Biochemist: This site poses a mixed chemical problem: a helix and a neighbouring strand present hydrophobic side chains among acidic ones. What are the molecules?

The target is an Lrp/AsnC family transcriptional regulator from Falsirhodobacter: MICVFVQFRCAPGKTYEVADAIYDREVVSELYSTSGEWDLMAKVYIPEGSDVGHWLSERLFDIPHIQRTLTTMTFKAF

The starting binder is a nanobody: DVQLQESGGGSVQAGGSLTLSCTASGLDVNKVRMGWYRQAPGKERELIATIYTERFFIYKDSVQGRFIITRDNTGDNTKSTVTLQMNRLKPEDTAVYYCNTRHRNTKEQTWGQGTRVTVSS

The predicted pose of the binder on its target:
Amino acid sequence: MICVFVQFRCAPGKTYEVADAIYDREVVSELYSTSGEWDLMAKVYIPEGSDVGHWLSERLFDIPHIQRTLTTMTFKAF
Amino acid sequence: DVQLQESGGGSVQAGGSLTLSCTASGLDVNKVRMGWYRQAPGKERELIATIYTERFFIYKDSVQGRFIITRDNTGDNTKSTVTLQMNRLKPEDTAVYYCNTRHRNTKEQTWGQGTRVTVSS
Repeated sequence: MICVFVQFRCAPGKTYEVADAIYDREVVSELYSTSGEWDLMAKVYIPEGSDVGHWLSERLFDIPHIQRTLTTMTFKAF
Repeated sequence: DVQLQESGGGSVQAGGSLTLSCTASGLDVNKVRMGWYRQAPGKERELIATIYTERFFIYKDSVQGRFIITRDNTGDNTKSTVTLQMNRLKPEDTAVYYCNTRHRNTKEQTWGQGTRVTVSS
């Protein structure tokens, strides 16, 4: 498994609907509300060898009211 | 049948703290999110915090950093207790607070009877 972090910017007033949809998809391990430019921060484990962008798009990015995402790839933990 | 039992409301002065509790039974704890809504007089009911797991929770901006939602499930997965610790309370937090569950698959919601919180200046 590889670990990636995904941040979401949601349409105004829609953060809870996005969070409910993320929960219903059963694909993220952790999700938090955040302050600043982003509304949500997710921790996601993805099978090795997967196309990360495709994997996330199929499972998360079609959820309504997501305006922007930022995916941060991780490498070996220190 | 999902059953909700709420407790913990009351009156405090501004700057004070209160803890609300809600126990849900008659459900599969792994398939519901729990949360708290509030309704002030003359206003619409608003969602203030939800919790799905100990690492999966969301707050409304106006309570972020002041309120803490936690959830504790029984070992047999038939009951769940959600707790809302409300700190640094303000008069604008005065409302009736409702515990709520939402089933992941059916989207069915169940509501508590409501617990009054009054914050005086």

Numbering is sequential along each chain, without an antibody scheme. How do they meet?

Structural biologist: Every structure and binding effect here is computed, not measured. The nanobody's CDR2 pairs with the target strand, while CDR3 offers positive charges to acidic residues around the helix. Each design makes one replacement in the incumbent, the best nanobody so far.

Biochemist: Classify phenylalanine 57 to threonine, in CDR2: affinity-enhancing, affinity-reducing or neutral?

Structural biologist: Affinity-enhancing, by prediction, and it becomes the incumbent. Threonine gives up the ring's packing against target Tyr32, keeps the backbone hydrogen bond to Leu31 and adds one to Ser33. Its beta-branched shape may favor strand pairing.

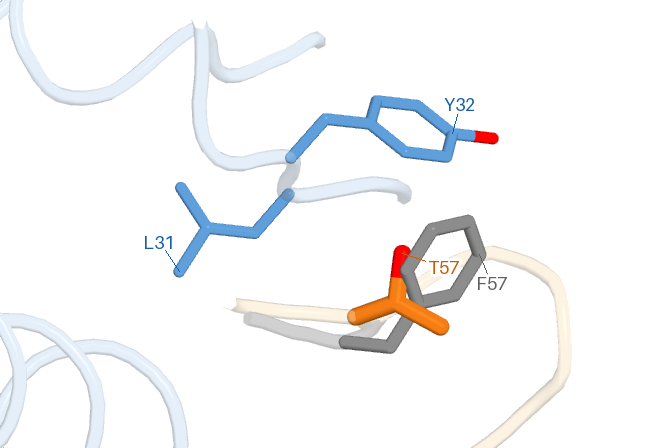
Phenylalanine 57 to threonine, with the old side chain gray, the new one orange, and target Leu31 and Tyr32 blue. Throughout, dashed lines are the polar contacts of just the one model drawn; some don't hold up in repeat predictions, and the text doesn't count them.

Biochemist: What is the expected effect of arginine 104 to lysine, in CDR3?

Structural biologist: It is expected to enhance binding, and is carried forward. Lysine preserves the salt bridge to target Glu26 and packing against Tyr23, but loses the hydrogen bond to Tyr23. The contacts do not explain the gain.

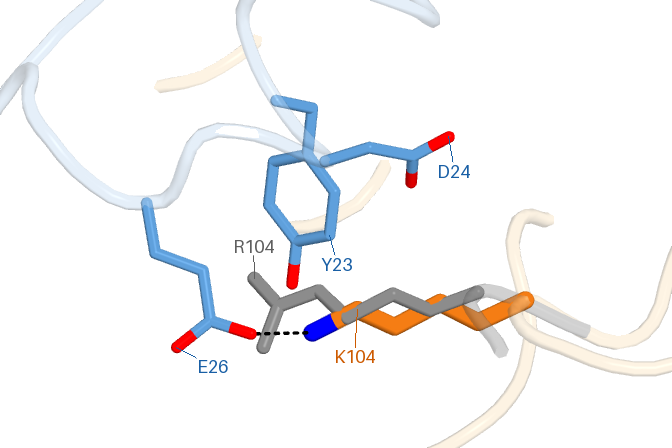
Arginine 104 to lysine, beside target Tyr23, Asp24 and Glu26.

Biochemist: Explain what arginine 102 to lysine, also in CDR3, does.

Structural biologist: It leaves predicted binding about the same, so the incumbent stays. Arginine's salt bridge to target Asp20 disappears and lysine finds no lasting partner, suggesting that this bridge contributes little.

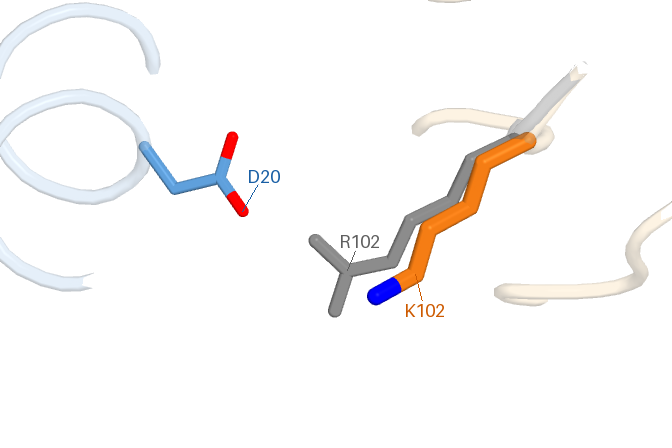
Arginine 102 to lysine, beside target Asp20.

Biochemist: True or false: isoleucine 58 to serine, in CDR2, would outperform the incumbent.

Structural biologist: False, it is predicted to underperform badly. Isoleucine nestles among target Tyr16, Ala19, Leu31, Tyr32 and Ser33, whereas the serine design has no reliable placement. A small polar group probably cannot fill this largely hydrophobic pocket.

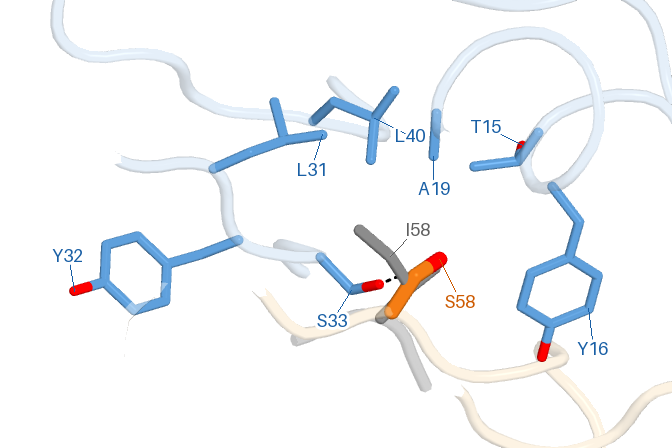
Isoleucine 58 to serine, among target Tyr16, Ala19, Leu31 and Leu40.

Biochemist: How would you classify phenylalanine 56 to methionine, in CDR2?

Structural biologist: Affinity-reducing, as modelled. Methionine still touches target Tyr23, Val28 and Leu31 and adds Glu30, while binder Thr50 loses contact with target Tyr16. A flexible chain may fit this patch less snugly than a rigid ring.

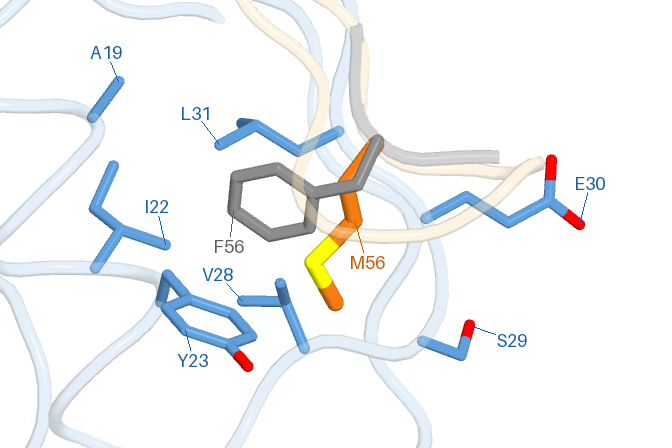
Phenylalanine 56 to methionine, near target Tyr23, Val28, Glu30 and Leu31.

Biochemist: What should I expect from threonine 57 to phenylalanine?

Structural biologist: This reversal is expected to diminish binding. The ring regains target Tyr32, and the backbone bonds to Leu31 and Ser33 both persist. Threonine's advantage therefore seems to lie beyond the Ser33 bond, perhaps in its conformational preference.

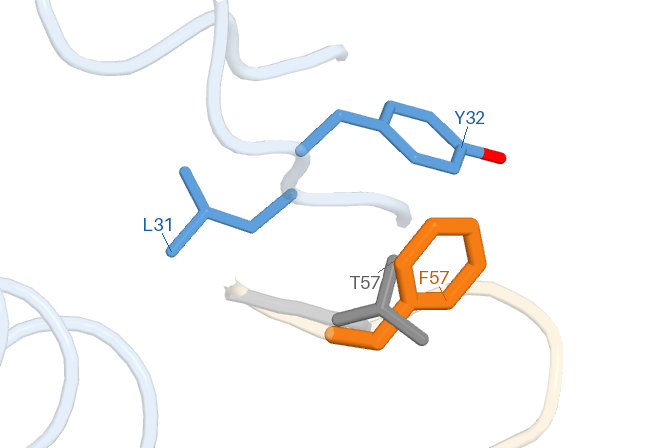
Threonine 57 to phenylalanine, beside target Leu31 and Tyr32.

Biochemist: What does tyrosine 52 to glutamate, in CDR2, do?

Structural biologist: It greatly impairs predicted binding. Tyrosine hydrogen-bonds to target Asp20 and rests against Tyr23. Glutamate touches and hydrogen-bonds to Tyr23 but loses Asp20, which probably repels it. Binder Ile58 and Lys60 also lose their contacts with target Tyr16.

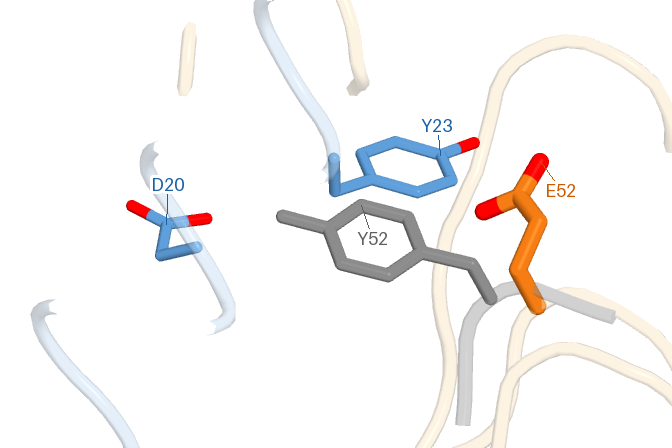
Tyrosine 52 to glutamate, beside target Asp20 and Tyr23.

Biochemist: True or false: lysine 104 to histidine would beat the incumbent.

Structural biologist: False, it is predicted to bind less well. Histidine stays against target Tyr23 but loses the salt bridge to Glu26, plausibly because it is shorter and mostly uncharged.

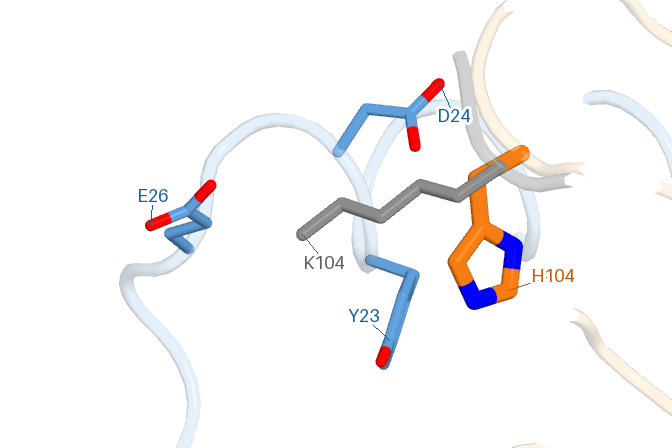
Lysine 104 to histidine, beside target Tyr23, Asp24 and Glu26.

Biochemist: Classify tyrosine 59 to serine, in CDR2.

Structural biologist: Strongly affinity-reducing, by prediction. Serine keeps the backbone hydrogen bond to target Ser33 and adds another through its side chain, while binder Gln64 loses its own. That exchange hardly explains so large a drop; the ring may support the nanobody's local shape.

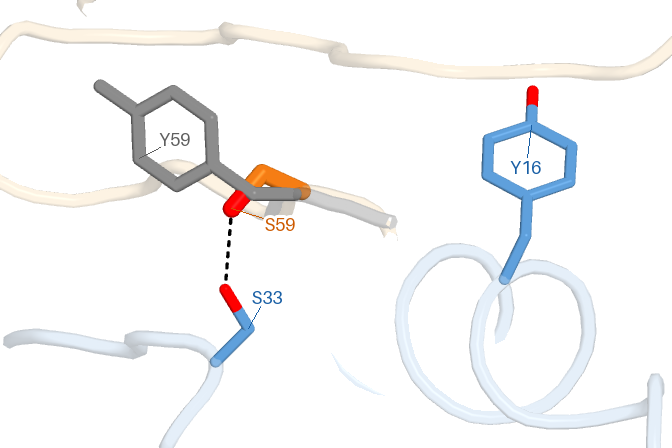
Tyrosine 59 to serine, near target Tyr16 and Ser33.

Biochemist: And the expected effect of tyrosine 59 to tryptophan?

Structural biologist: It is expected to diminish binding sharply. The incumbent's backbone bonds to target Ser33 here, but this design cannot be positioned with confidence. Aromatic character alone seems insufficient, and the larger ring may not fit.

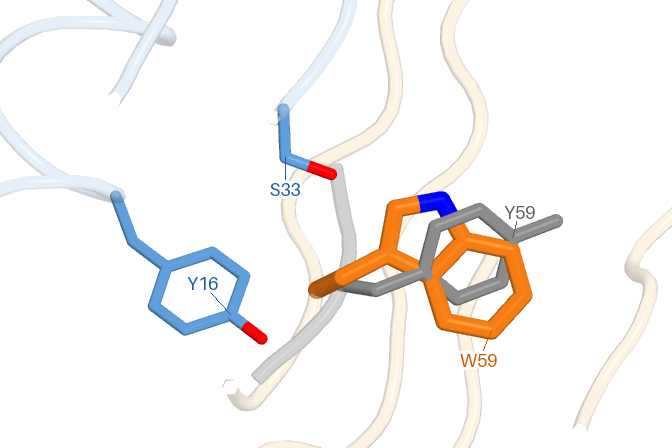
Tyrosine 59 to tryptophan, laid onto the incumbent's pose near target Tyr16 and Ser33.

Biochemist: Explain the effect of phenylalanine 56 to isoleucine.

Structural biologist: It impairs modelled binding. Isoleucine retains target Tyr23 and Leu31 but exchanges Val28 for Glu30. As with methionine, hydrophobicity apparently cannot substitute for the ring's shape.

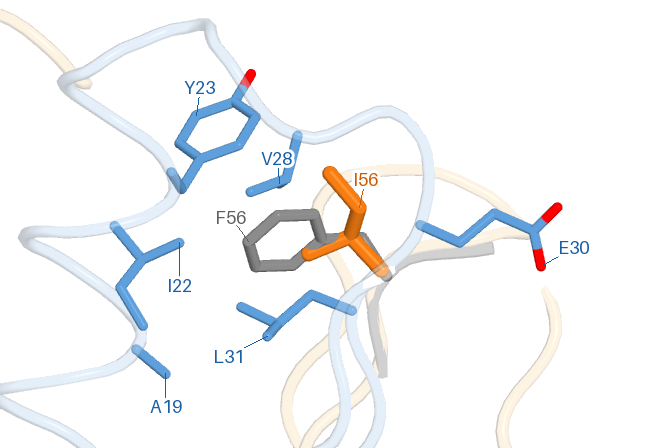
Phenylalanine 56 to isoleucine, near target Tyr23, Val28, Glu30 and Leu31.

Biochemist: True or false: tyrosine 59 to leucine would outperform the incumbent.

Structural biologist: False, it is predicted to underperform, though less severely than serine or tryptophan. The backbone bond to target Ser33 survives, so the contacts leave the loss unexplained. Leucine may partly reproduce tyrosine's bulk.

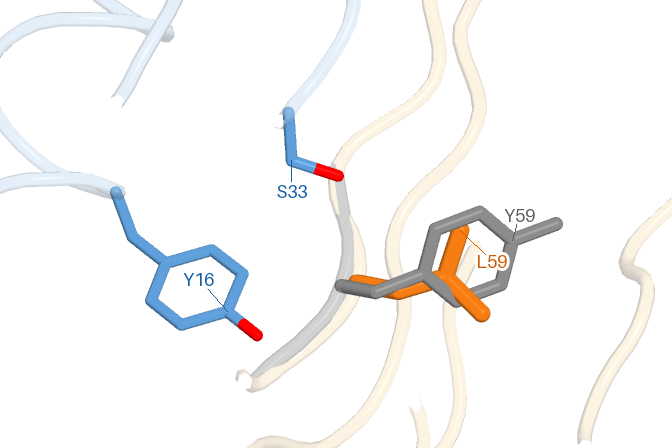
Tyrosine 59 to leucine, near target Tyr16 and Ser33.

Biochemist: Which class does tyrosine 52 to asparagine fall into?

Structural biologist: Strongly affinity-reducing, as computed, and no dependable bound arrangement emerges. Asparagine can form hydrogen bonds, but is probably too short to reach target Asp20 while covering Tyr23 as tyrosine does.

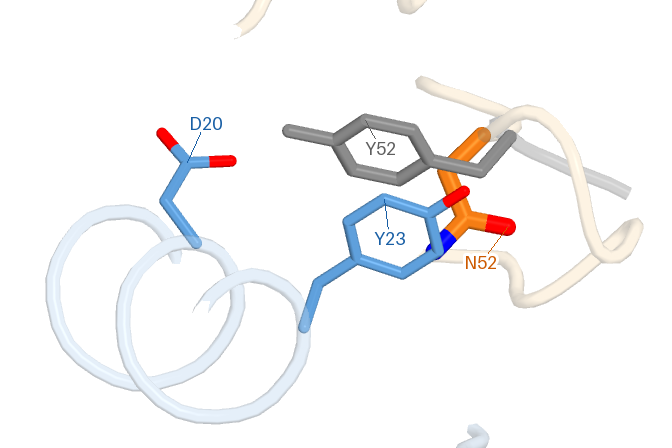
Tyrosine 52 to asparagine, laid onto the incumbent's pose beside target Asp20 and Tyr23.

Biochemist: What is expected of arginine 55 to tyrosine, in CDR2?

Structural biologist: Essentially no effect on predicted binding, so arginine stays. Tyrosine loses the salt bridge to target Glu30 but still lies against it and keeps the backbone bond to Leu31. The charge appears dispensable.

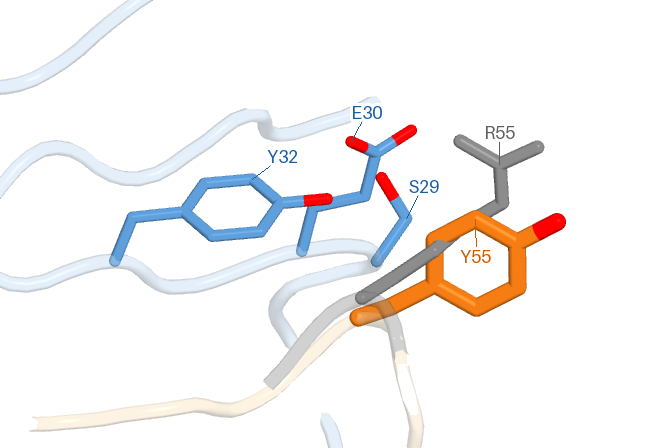
Arginine 55 to tyrosine, near target Ser29, Glu30 and Tyr32.

Biochemist: What does tyrosine 52 to leucine do to binding?

Structural biologist: It impairs predicted binding, though less than glutamate or asparagine. Leucine maintains packing against target Tyr23 but cannot hydrogen-bond to Asp20, so it seems to do only part of tyrosine's job.

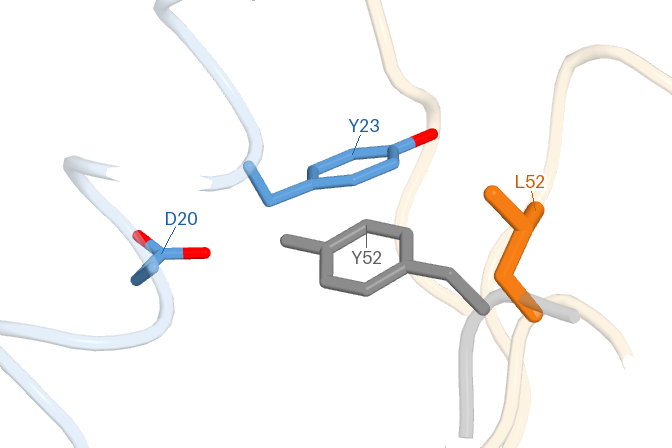
Tyrosine 52 to leucine, beside target Asp20 and Tyr23.

Biochemist: True or false: phenylalanine 56 to lysine would improve on the incumbent.

Structural biologist: False, it is predicted to fall far behind, with no trustworthy binding geometry. Placing a charge where the ring meets target Tyr23, Val28 and Leu31 probably carries a heavy desolvation cost.

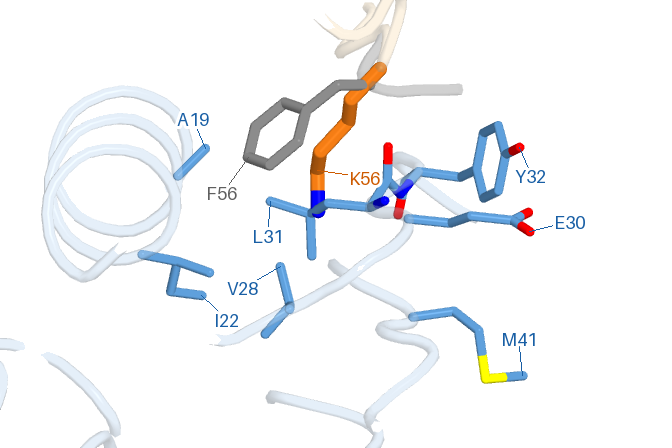
Phenylalanine 56 to lysine, laid onto the incumbent's pose near target Ile22, Val28 and Leu31.

Biochemist: Classify isoleucine 58 to valine.

Structural biologist: Affinity-enhancing, by prediction, and it becomes the incumbent. Valine keeps target Tyr16 and Ser33 and trades Ala19, Leu31 and Tyr32 for Leu40, while binder Phe56 gains target Ile22. Slightly smaller yet still hydrophobic, unlike serine, it may let the strand settle better.

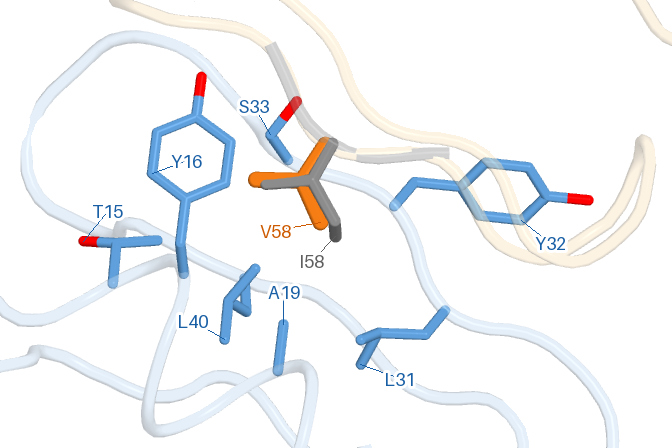
Isoleucine 58 to valine, among target Tyr16, Leu31, Ser33 and Leu40.

Biochemist: Which design is best overall?

Structural biologist: The one combining phenylalanine 57 to threonine, arginine 104 to lysine and isoleucine 58 to valine. It is predicted to bind far better than the start, with a confidently modelled interface.

Its sequence is: DVQLQESGGGSVQAGGSLTLSCTASGLDVNKVRMGWYRQAPGKERELIATIYTERFTVYKDSVQGRFIITRDNTGDNTKSTVTLQMNRLKPEDTAVYYCNTRHKNTKEQTWGQGTRVTVSS

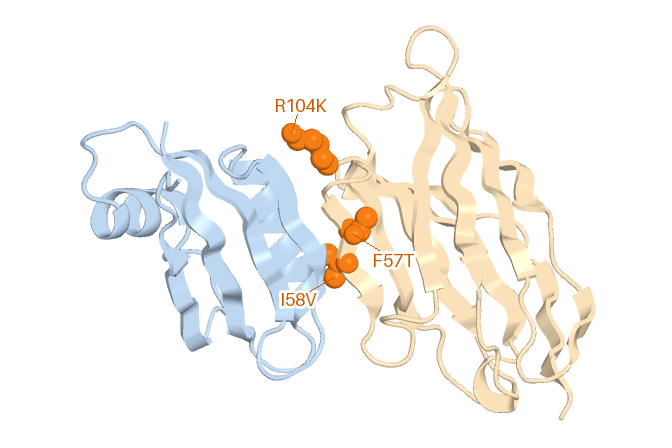
The final complex, with the target pale blue, the binder pale orange and the side chains that differ from the start as orange spheres.

Biochemist: What does this target want from a binder?

Structural biologist: The predictions favor a CDR2 backbone paired with target Leu31 and Ser33, carrying closely fitted side chains. On the binder, that means Phe56 for the hydrophobic patch, Thr57 within the strand and compact, nonpolar Val58 against target Tyr16. Binder Tyr52 supplies both a ring and a hydrogen bond, and Tyr59 beats every alternative tried, although its contact is through the backbone.

At the edge, they favor binder Lys104 beside target Glu26, whereas the salt bridges from binder positions 55 and 102 seem to matter little. They argue against charge at 56, serine at 58, an acidic or short polar residue at 52, and exchanging the aromatic rings at 52, 56 or 59 for aliphatic chains.